Substitutions in a nanobody against a DUF3846 domain-containing protein

The target is a DUF3846 domain-containing protein from Brevibacillus, and the sequence used here may be only one domain of it. The binder is a nanobody, a single antibody domain that reaches its target mainly through three loops, CDR1, CDR2 and CDR3. Structures and outcomes alike are computed, not measured, so whether any of these designs really binds is unknown.

Target sequence: MIVVVKEPNKAAEIREIEGGLSPLQQIVDGRIEVVELINGFDLVCNEEFLFLDLEPNIVVNGELFFGTVFITKADDTGNFVSLSDSEVRLATMILNRMAVQLV

Starting nanobody: QVQLVESGGGLVRTGGSLRLSCAASGSVSSLDLIKWYRQAPGLQREWIATIVSDDTIYYASSVEGRFTGSRENEETVYLYLNNLEPEDTAVYYCEVFVLETQSVYWGQGTQVTVSS

Structure prediction before any mutation:
């Protein structure tokens, strides 16, 4: 499935991944936590990002997230699905705009 | 022009206590997320505590029960170091997120030295 990944200090990029939990956990390097965004997007992050030595990455809804994250969507049954071409473009813009400033 | 300053370090005997502070100068309304780290010479940086809100503080197992974080006000947080041991000797840093500037800041660190 097609997702958009944002690593700390790097621009967001499209990535094709296999379905299932294990590929999702590999992207974030740990157990996943899901945060709902606007436009039906889901943000996936490491559920323990507050307790690890991970780099600051993005700010969403006033909260700082650490480590690699990605945007996906869920279907009506709660399964994650590929982003469309237009959704990829929007998700890329959103992630890059949300990048935290390191001072 | 936000500047972040750690202070309160020093030399203390085993079993002693110190209070570290992490304070912002300049024009900020609040410190929105604070992480404390420490680094001893030749070792990797170690996460020790995260202060998310007045009600939520997380600690590394190596310091839980001995170290206590608290928020003094919108611009200052403390880390109380109790029952110190020589292995707690390190430079202590705070990493602070400020929502107002959407930025993360680090201080220069404060040295803690625990003698036997």

Binder residues are numbered sequentially along the chain, not by an antibody scheme. The site on the target combines strand residues Val59, Leu64 and Phe66 with two loop stretches, one from Phe49 to Pro56 and the other from Ala99 to Val103, and it includes Gly62. Most of this surface is greasy, and Asp53 is its one charged residue. In the starting model, CDR1 and CDR2 lie mainly over the first loop stretch, while CDR3 reaches the strands, Gly62 and the second loop stretch. Arg45, in the nanobody framework, forms a salt bridge with Asp53.

Each design below changes the template, which is the best design so far. The starting nanobody is the first template.

Position 58 is in CDR2. What happens when its tyrosine becomes lysine, p.Tyr58Lys?

Prediction: the design is predicted to bind more tightly than the template, and it becomes the new template. Tyr58 rests against the target's Phe51, and Lys58 keeps that contact through its long carbon chain. Nearby, binder Leu33 gains contact with Leu50, while Lys35 loses a hydrogen bond to the backbone of Phe49. One possible reason for the gain is charge: the target has Glu47 and Glu48 just before this stretch, although no salt bridge to them is modelled.

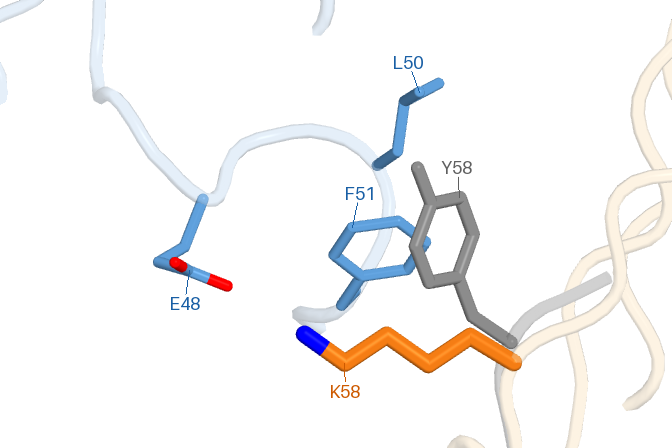
Close-up of p.Tyr58Lys, with the old side chain in gray, the new one in orange and target residues Glu48, Leu50 and Phe51 in blue. The close-ups each come from a single predicted structure, whose polar contacts are dashed; the text follows the consensus of the predictions, so the two can differ.

Position 103 is in CDR3. With Lys58 in place, what does p.Ser103Ala do?

Prediction: no real change in binding is expected, so the template stays as it was, with Ser103. The serine sits against the target's Gln101, and the smaller alanine does the same. The substitution removes a hydroxyl group, and the likeliest reading is that this group contributes little here.

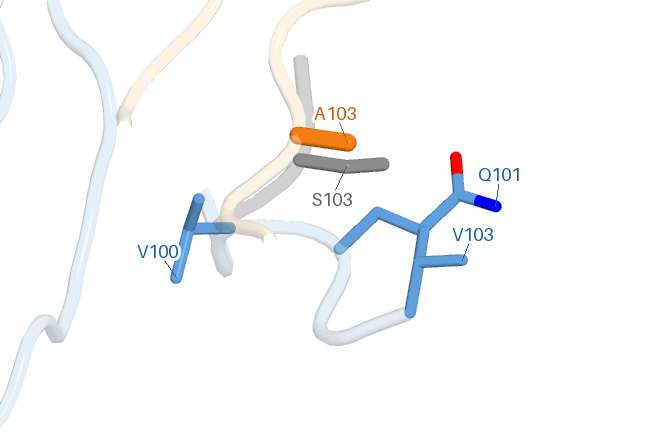
Close-up of p.Ser103Ala beside target residues Val100, Gln101 and Val103.

Next to it in CDR3 is Gln102. What if this side chain is shortened by one carbon, p.Gln102Asn?

Prediction: this substitution is predicted to strengthen binding, and Asn102 joins Lys58 in the template. The contact listed before and after is the same, a hydrogen bond between the binder's backbone at 102 and the backbone of the target's Gln101. Since that bond does not depend on the side chain, the contacts do not explain the gain.

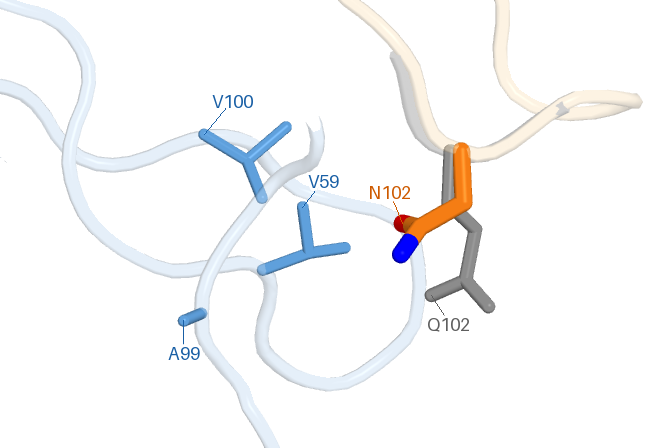
Close-up of p.Gln102Asn with target residues Val59, Ala99 and Val100.

Does p.Ser103Ala behave differently now that its neighbor is Asn102?

Prediction: binding is again expected to be about the same, and the template keeps Ser103. As before, serine and alanine both lie against the target's Gln101. The repeat suggests that the small side chains are interchangeable here, whether residue 102 is glutamine or asparagine.

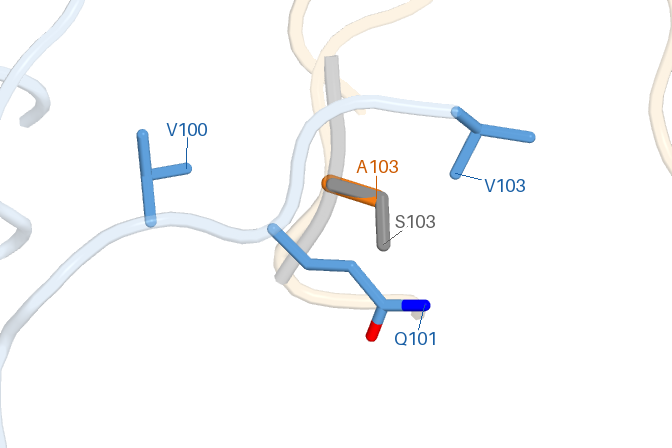
Close-up of p.Ser103Ala in the Asn102 template, with target residues Val100, Gln101 and Val103.

Phe97 is near the start of CDR3. Can a flexible, non-aromatic side chain replace it, as in p.Phe97Met?

Prediction: the design is expected to be a far weaker binder, and the template is unchanged. Phe97 fills a greasy patch formed by the target's Val59, Leu64 and Val100. Methionine is also hydrophobic, but the model cannot place it with confidence. The flat, rigid ring of phenylalanine probably suits this patch better than a flexible chain does.

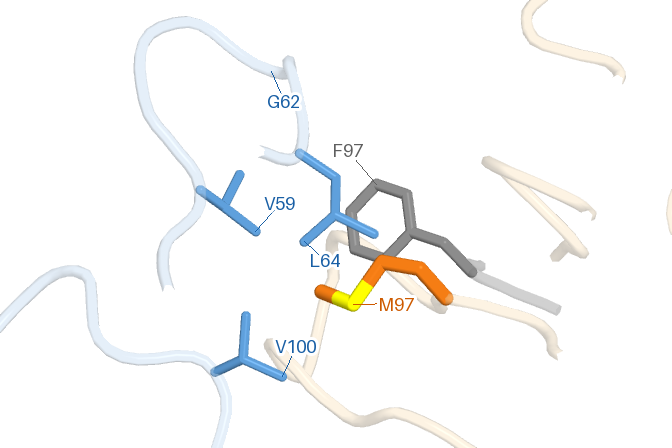
Close-up of p.Phe97Met with target residues Val59, Gly62, Leu64 and Val100.

Leu99, also in CDR3, can be exchanged for a side chain with the same atoms in a different arrangement. What does p.Leu99Ile do?

Prediction: this substitution is predicted to weaken binding by a large margin, and Leu99 stays in the template. Leucine rests on the target's Gly62, whereas isoleucine makes only slight contact with it. Isoleucine branches right beside the backbone, and that shape may be what fails to suit this spot.

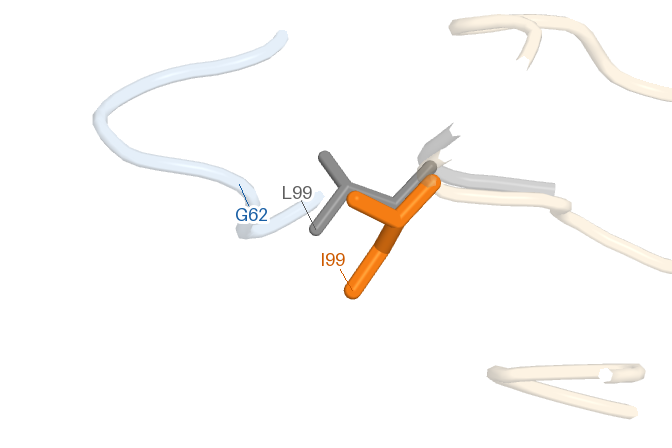
Close-up of p.Leu99Ile beside target residue Gly62.

Leu33 is in CDR1. How does the interface respond to a larger, aromatic side chain there, p.Leu33Tyr?

Prediction: a much weaker binder is expected, so Leu33 is kept. The leucine nestles against the target's Leu50 and Phe66. No reliable position is found for the tyrosine, so its new contacts cannot be described. A plausible reason is size, since the space that holds a leucine may not admit a bulkier ring.

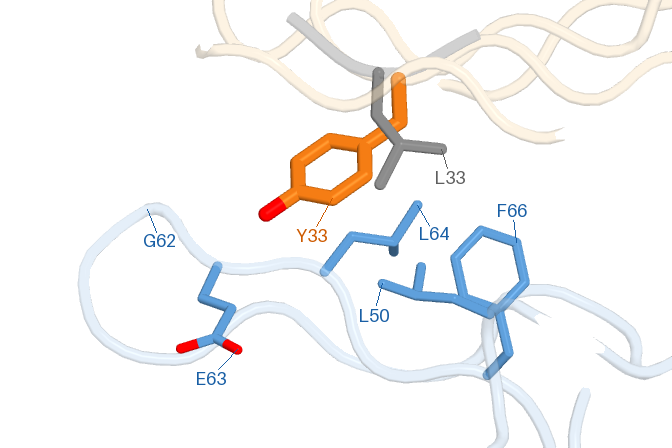
Close-up of p.Leu33Tyr with target residues Leu50, Gly62, Glu63, Leu64 and Phe66.

Tyr105 is toward the end of CDR3. Would a branched aliphatic side chain serve as well, p.Tyr105Ile?

Prediction: the design is predicted to bind far more weakly, and the template does not change. Tyr105 lies against the target's Val103, while Ile105 has no confidently modelled placement. Isoleucine is hydrophobic like Val103, so greasiness alone does not seem to be enough. The loss of the aromatic ring is a likely factor.

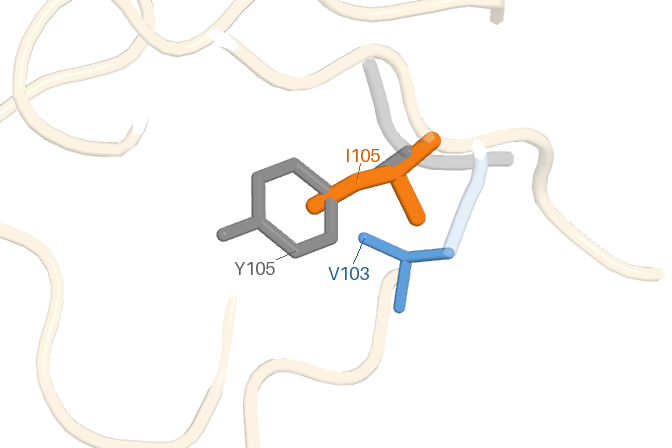
Close-up of p.Tyr105Ile beside target residue Val103.

The next design makes two substitutions in CDR3 together, p.Leu99Gln and p.Thr101Leu. What is their joint effect?

Prediction: the pair is expected to give a stronger binder, and both substitutions enter the template beside Lys58 and Asn102. Gln99 still covers the target's Gly62, as Leu99 did. Residue 101 has no steady target contact as either threonine or leucine, and Ser103 loosens its hold on the target's Gln101. Glutamine, like leucine, is not branched beside the backbone, which may be why the Gly62 contact survives. The gain belongs to the pair, because neither substitution is tested alone.

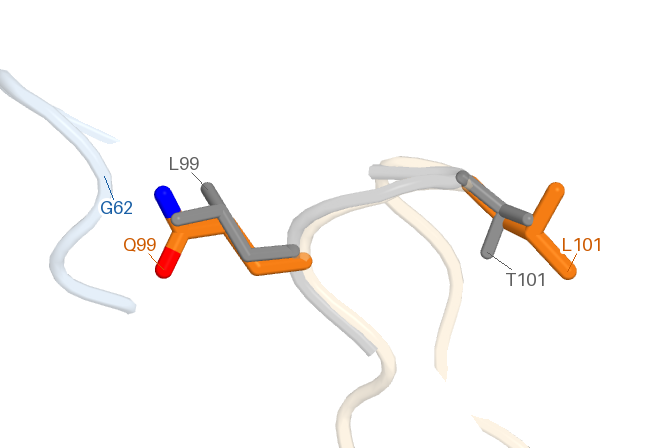
Close-up of the design with p.Leu99Gln and p.Thr101Leu, showing target residue Gly62.

In this template Ser103 makes only slight contact with the target's Val100, Gln101 and Val103. Does a large aromatic side chain improve matters, p.Ser103Tyr?

Prediction: no, the substitution is predicted to weaken binding, and Ser103 remains. This happens even though Tyr103 gains a hydrogen bond to the target's Gln101 and firm contact with both Gln101 and Val103. The added contacts do not explain the loss. Perhaps the bulk carries a cost that a contact list does not show.

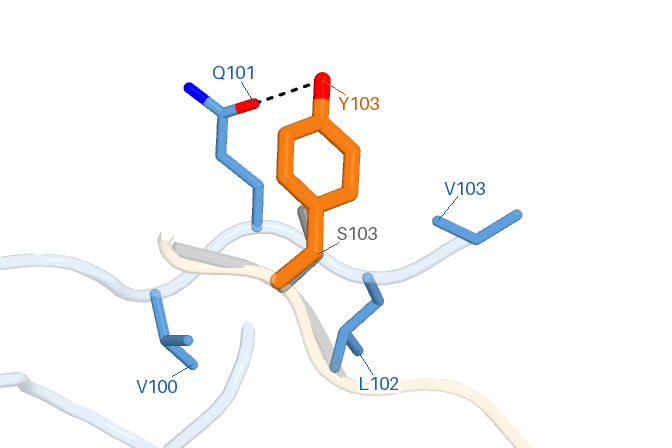
Close-up of p.Ser103Tyr with target residues Val100, Gln101, Leu102 and Val103.

What about a smaller ring at the same place, p.Ser103His?

Prediction: this design too is expected to be a weaker binder, so the template is retained. His103 settles against the target's Gln101 and Val103, and binder Trp47 gains contact with Asp53. Once more the model shows more contact and a poorer outcome, which the contacts leave unexplained. Bulk at 103 is a feature that histidine shares with tyrosine.

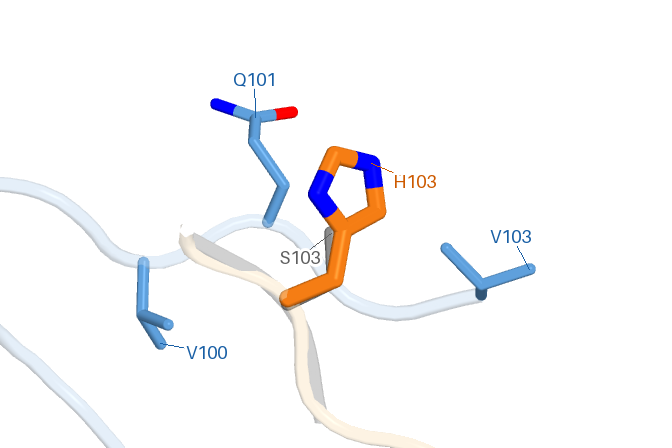
Close-up of p.Ser103His with target residues Val100, Gln101 and Val103.

Returning to position 105, what does leucine do there, p.Tyr105Leu?

Prediction: binding is predicted to be much weaker, and Tyr105 stays. Unlike isoleucine, leucine is placed with confidence and still rests against the target's Val103, while Trp47 again gains contact with Asp53. Keeping the Val103 contact is therefore not sufficient. Leucine and isoleucine both lack the tyrosine's ring and hydroxyl group, and that shared loss may matter.

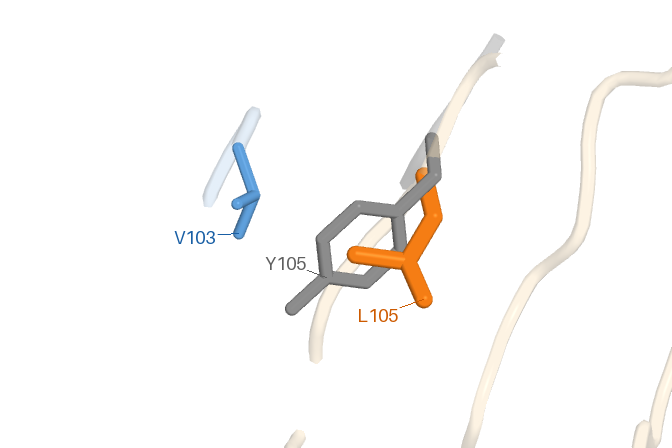
Close-up of p.Tyr105Leu beside target residue Val103.

Another design combines a CDR1 substitution, p.Lys35Ile, with one in CDR3, p.Gln99Tyr. How does the pair fare?

Prediction: the two together are expected to make a far weaker binder, and neither is carried forward. In the template, the Lys35 side chain forms hydrogen bonds to the backbone of the target's Leu50 and Leu52 and lies along Phe66, while Gln99 covers Gly62. Neither new side chain has a trustworthy modelled position. Isoleucine cannot form the lysine's hydrogen bonds, which probably hurts, but the design does not show how much of the loss comes from each substitution.

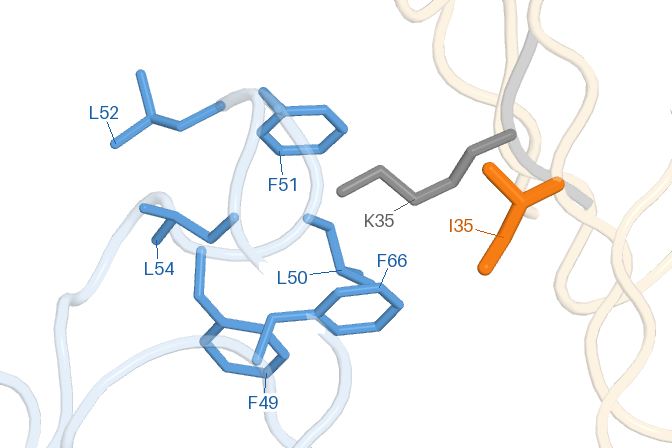
Close-up of p.Lys35Ile, from the design that also carries p.Gln99Tyr, with target residues Phe49, Leu50, Phe51, Leu52, Leu54 and Phe66.

With glutamine now at position 99, what does isoleucine do there, p.Gln99Ile?

Prediction: the substitution is predicted to weaken binding greatly, so Gln99 is kept. Its contact with the target's Gly62 fades to a light touch, just as it did when isoleucine replaced leucine. The same inference fits both cases: branching beside the backbone seems poorly suited to this spot.

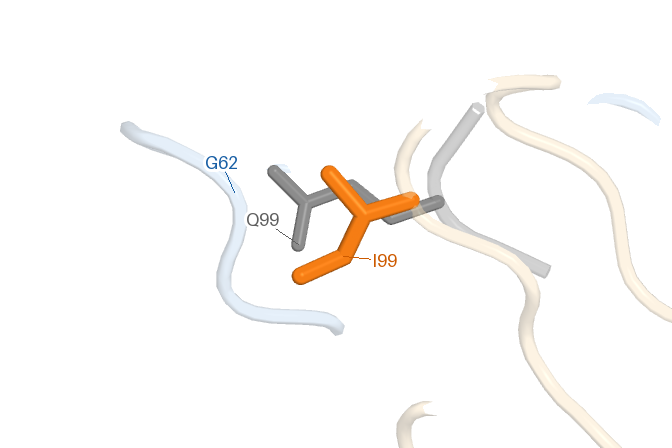
Close-up of p.Gln99Ile beside target residue Gly62.

Val52, in CDR2, has no steady contact with the target. What changes with a long, charged side chain, p.Val52Lys?

Prediction: the design is expected to bind more tightly, and Lys52 is added to the template. The new side chain lies against the target's Leu50, which the valine does not steadily reach. Greater length is the simplest explanation, since the carbon chain of lysine can span a gap that valine cannot.

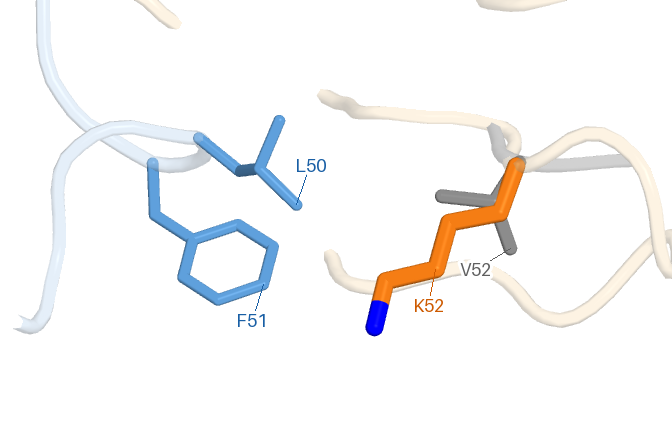
Close-up of p.Val52Lys with target residues Leu50 and Phe51.

Val104 is in the middle of the CDR3 contact region. Does one extra carbon help, p.Val104Leu?

Prediction: a far weaker binder is expected, and Val104 remains in the template. Valine touches the target's Pro56, Val100 and Leu102. Leucine keeps Pro56 and Leu102 but trades Val100 for Leu64, and the backbone hydrogen bonds with Gln101 and Val103 persist. So large a loss is surprising for such a modest shift in contacts. The extra size may simply fit badly in a crowded place.

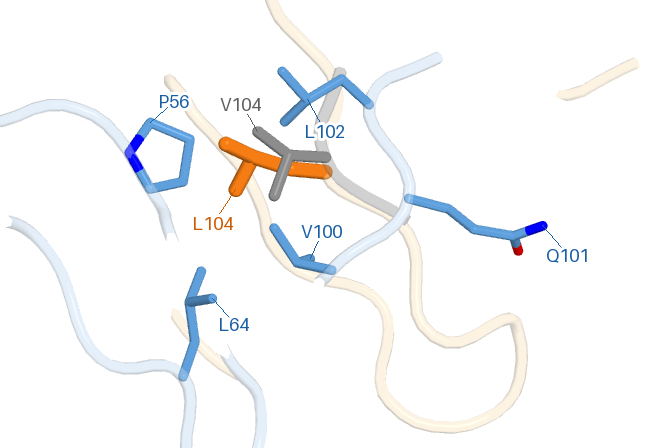
Close-up of p.Val104Leu with target residues Pro56, Leu64, Val100, Gln101 and Leu102.

One more substitution at position 105 uses a small polar side chain. What does p.Tyr105Asn do?

Prediction: it is predicted to bind more weakly, though the drop is not as large as with isoleucine or leucine, and the template stands. Asn105 makes only faint contact with the target's Val103, where Tyr105 rests firmly. Asparagine is smaller and has no ring, which probably accounts for the lost contact.

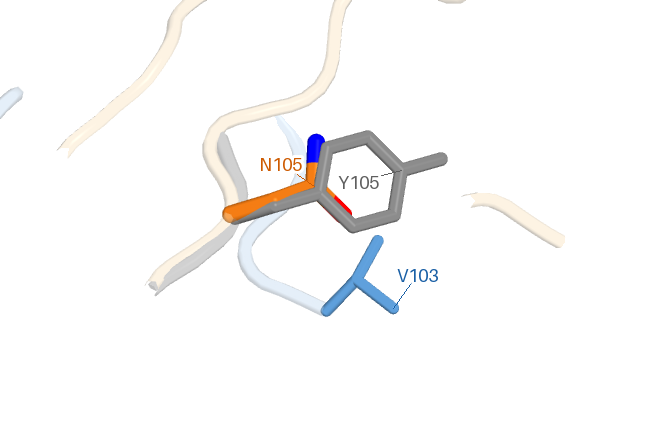
Close-up of p.Tyr105Asn beside target residue Val103.

The best design is therefore the one that carries p.Tyr58Lys, p.Gln102Asn, p.Leu99Gln, p.Thr101Leu and p.Val52Lys. It is predicted to bind far more tightly than the starting nanobody, and its interface is modelled with confidence.

Final nanobody: QVQLVESGGGLVRTGGSLRLSCAASGSVSSLDLIKWYRQAPGLQREWIATIKSDDTIKYASSVEGRFTGSRENEETVYLYLNNLEPEDTAVYYCEVFVQELNSVYWGQGTQVTVSS

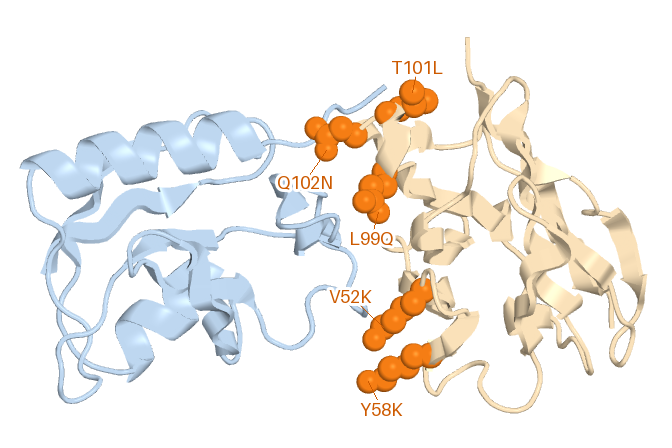
The whole final complex, with the target in pale blue, the binder in pale orange and the side chains that differ from the start shown as orange spheres.

What does this target want from a binder? For the greasy patch of Val59, Leu64 and Val100, the predictions favor an aromatic side chain, phenylalanine at 97, over flexible methionine. Against Leu50 and Phe66 they favor a leucine at 33 and disfavor tyrosine. Position 104 calls for compact valine, not leucine. At 105, beside Val103, tyrosine is preferred to isoleucine, leucine and asparagine.

Over the loop from Phe49 to Asp53, lysines do well in CDR2: at 58 beside Phe51, and at 52 against Leu50. Lys35 bonds to the backbone of this loop and is probably worth keeping, though its only replacement came along with a second substitution. Arg45, which pairs with Asp53, is never varied, so its importance is untested.

Near Gly62, position 99 should avoid isoleucine, which fares badly in place of either leucine or glutamine. Glutamine works there together with Leu101, but their separate shares are unknown. Position 102 favors asparagine over glutamine, and in the final model its side chain forms a hydrogen bond to the backbone of Ala99, a possible reason for the preference. Position 103 is best kept small: serine and alanine are about equal, while tyrosine and histidine are predicted to weaken binding despite touching more of the target. More contact, then, is not by itself a sign of a better design.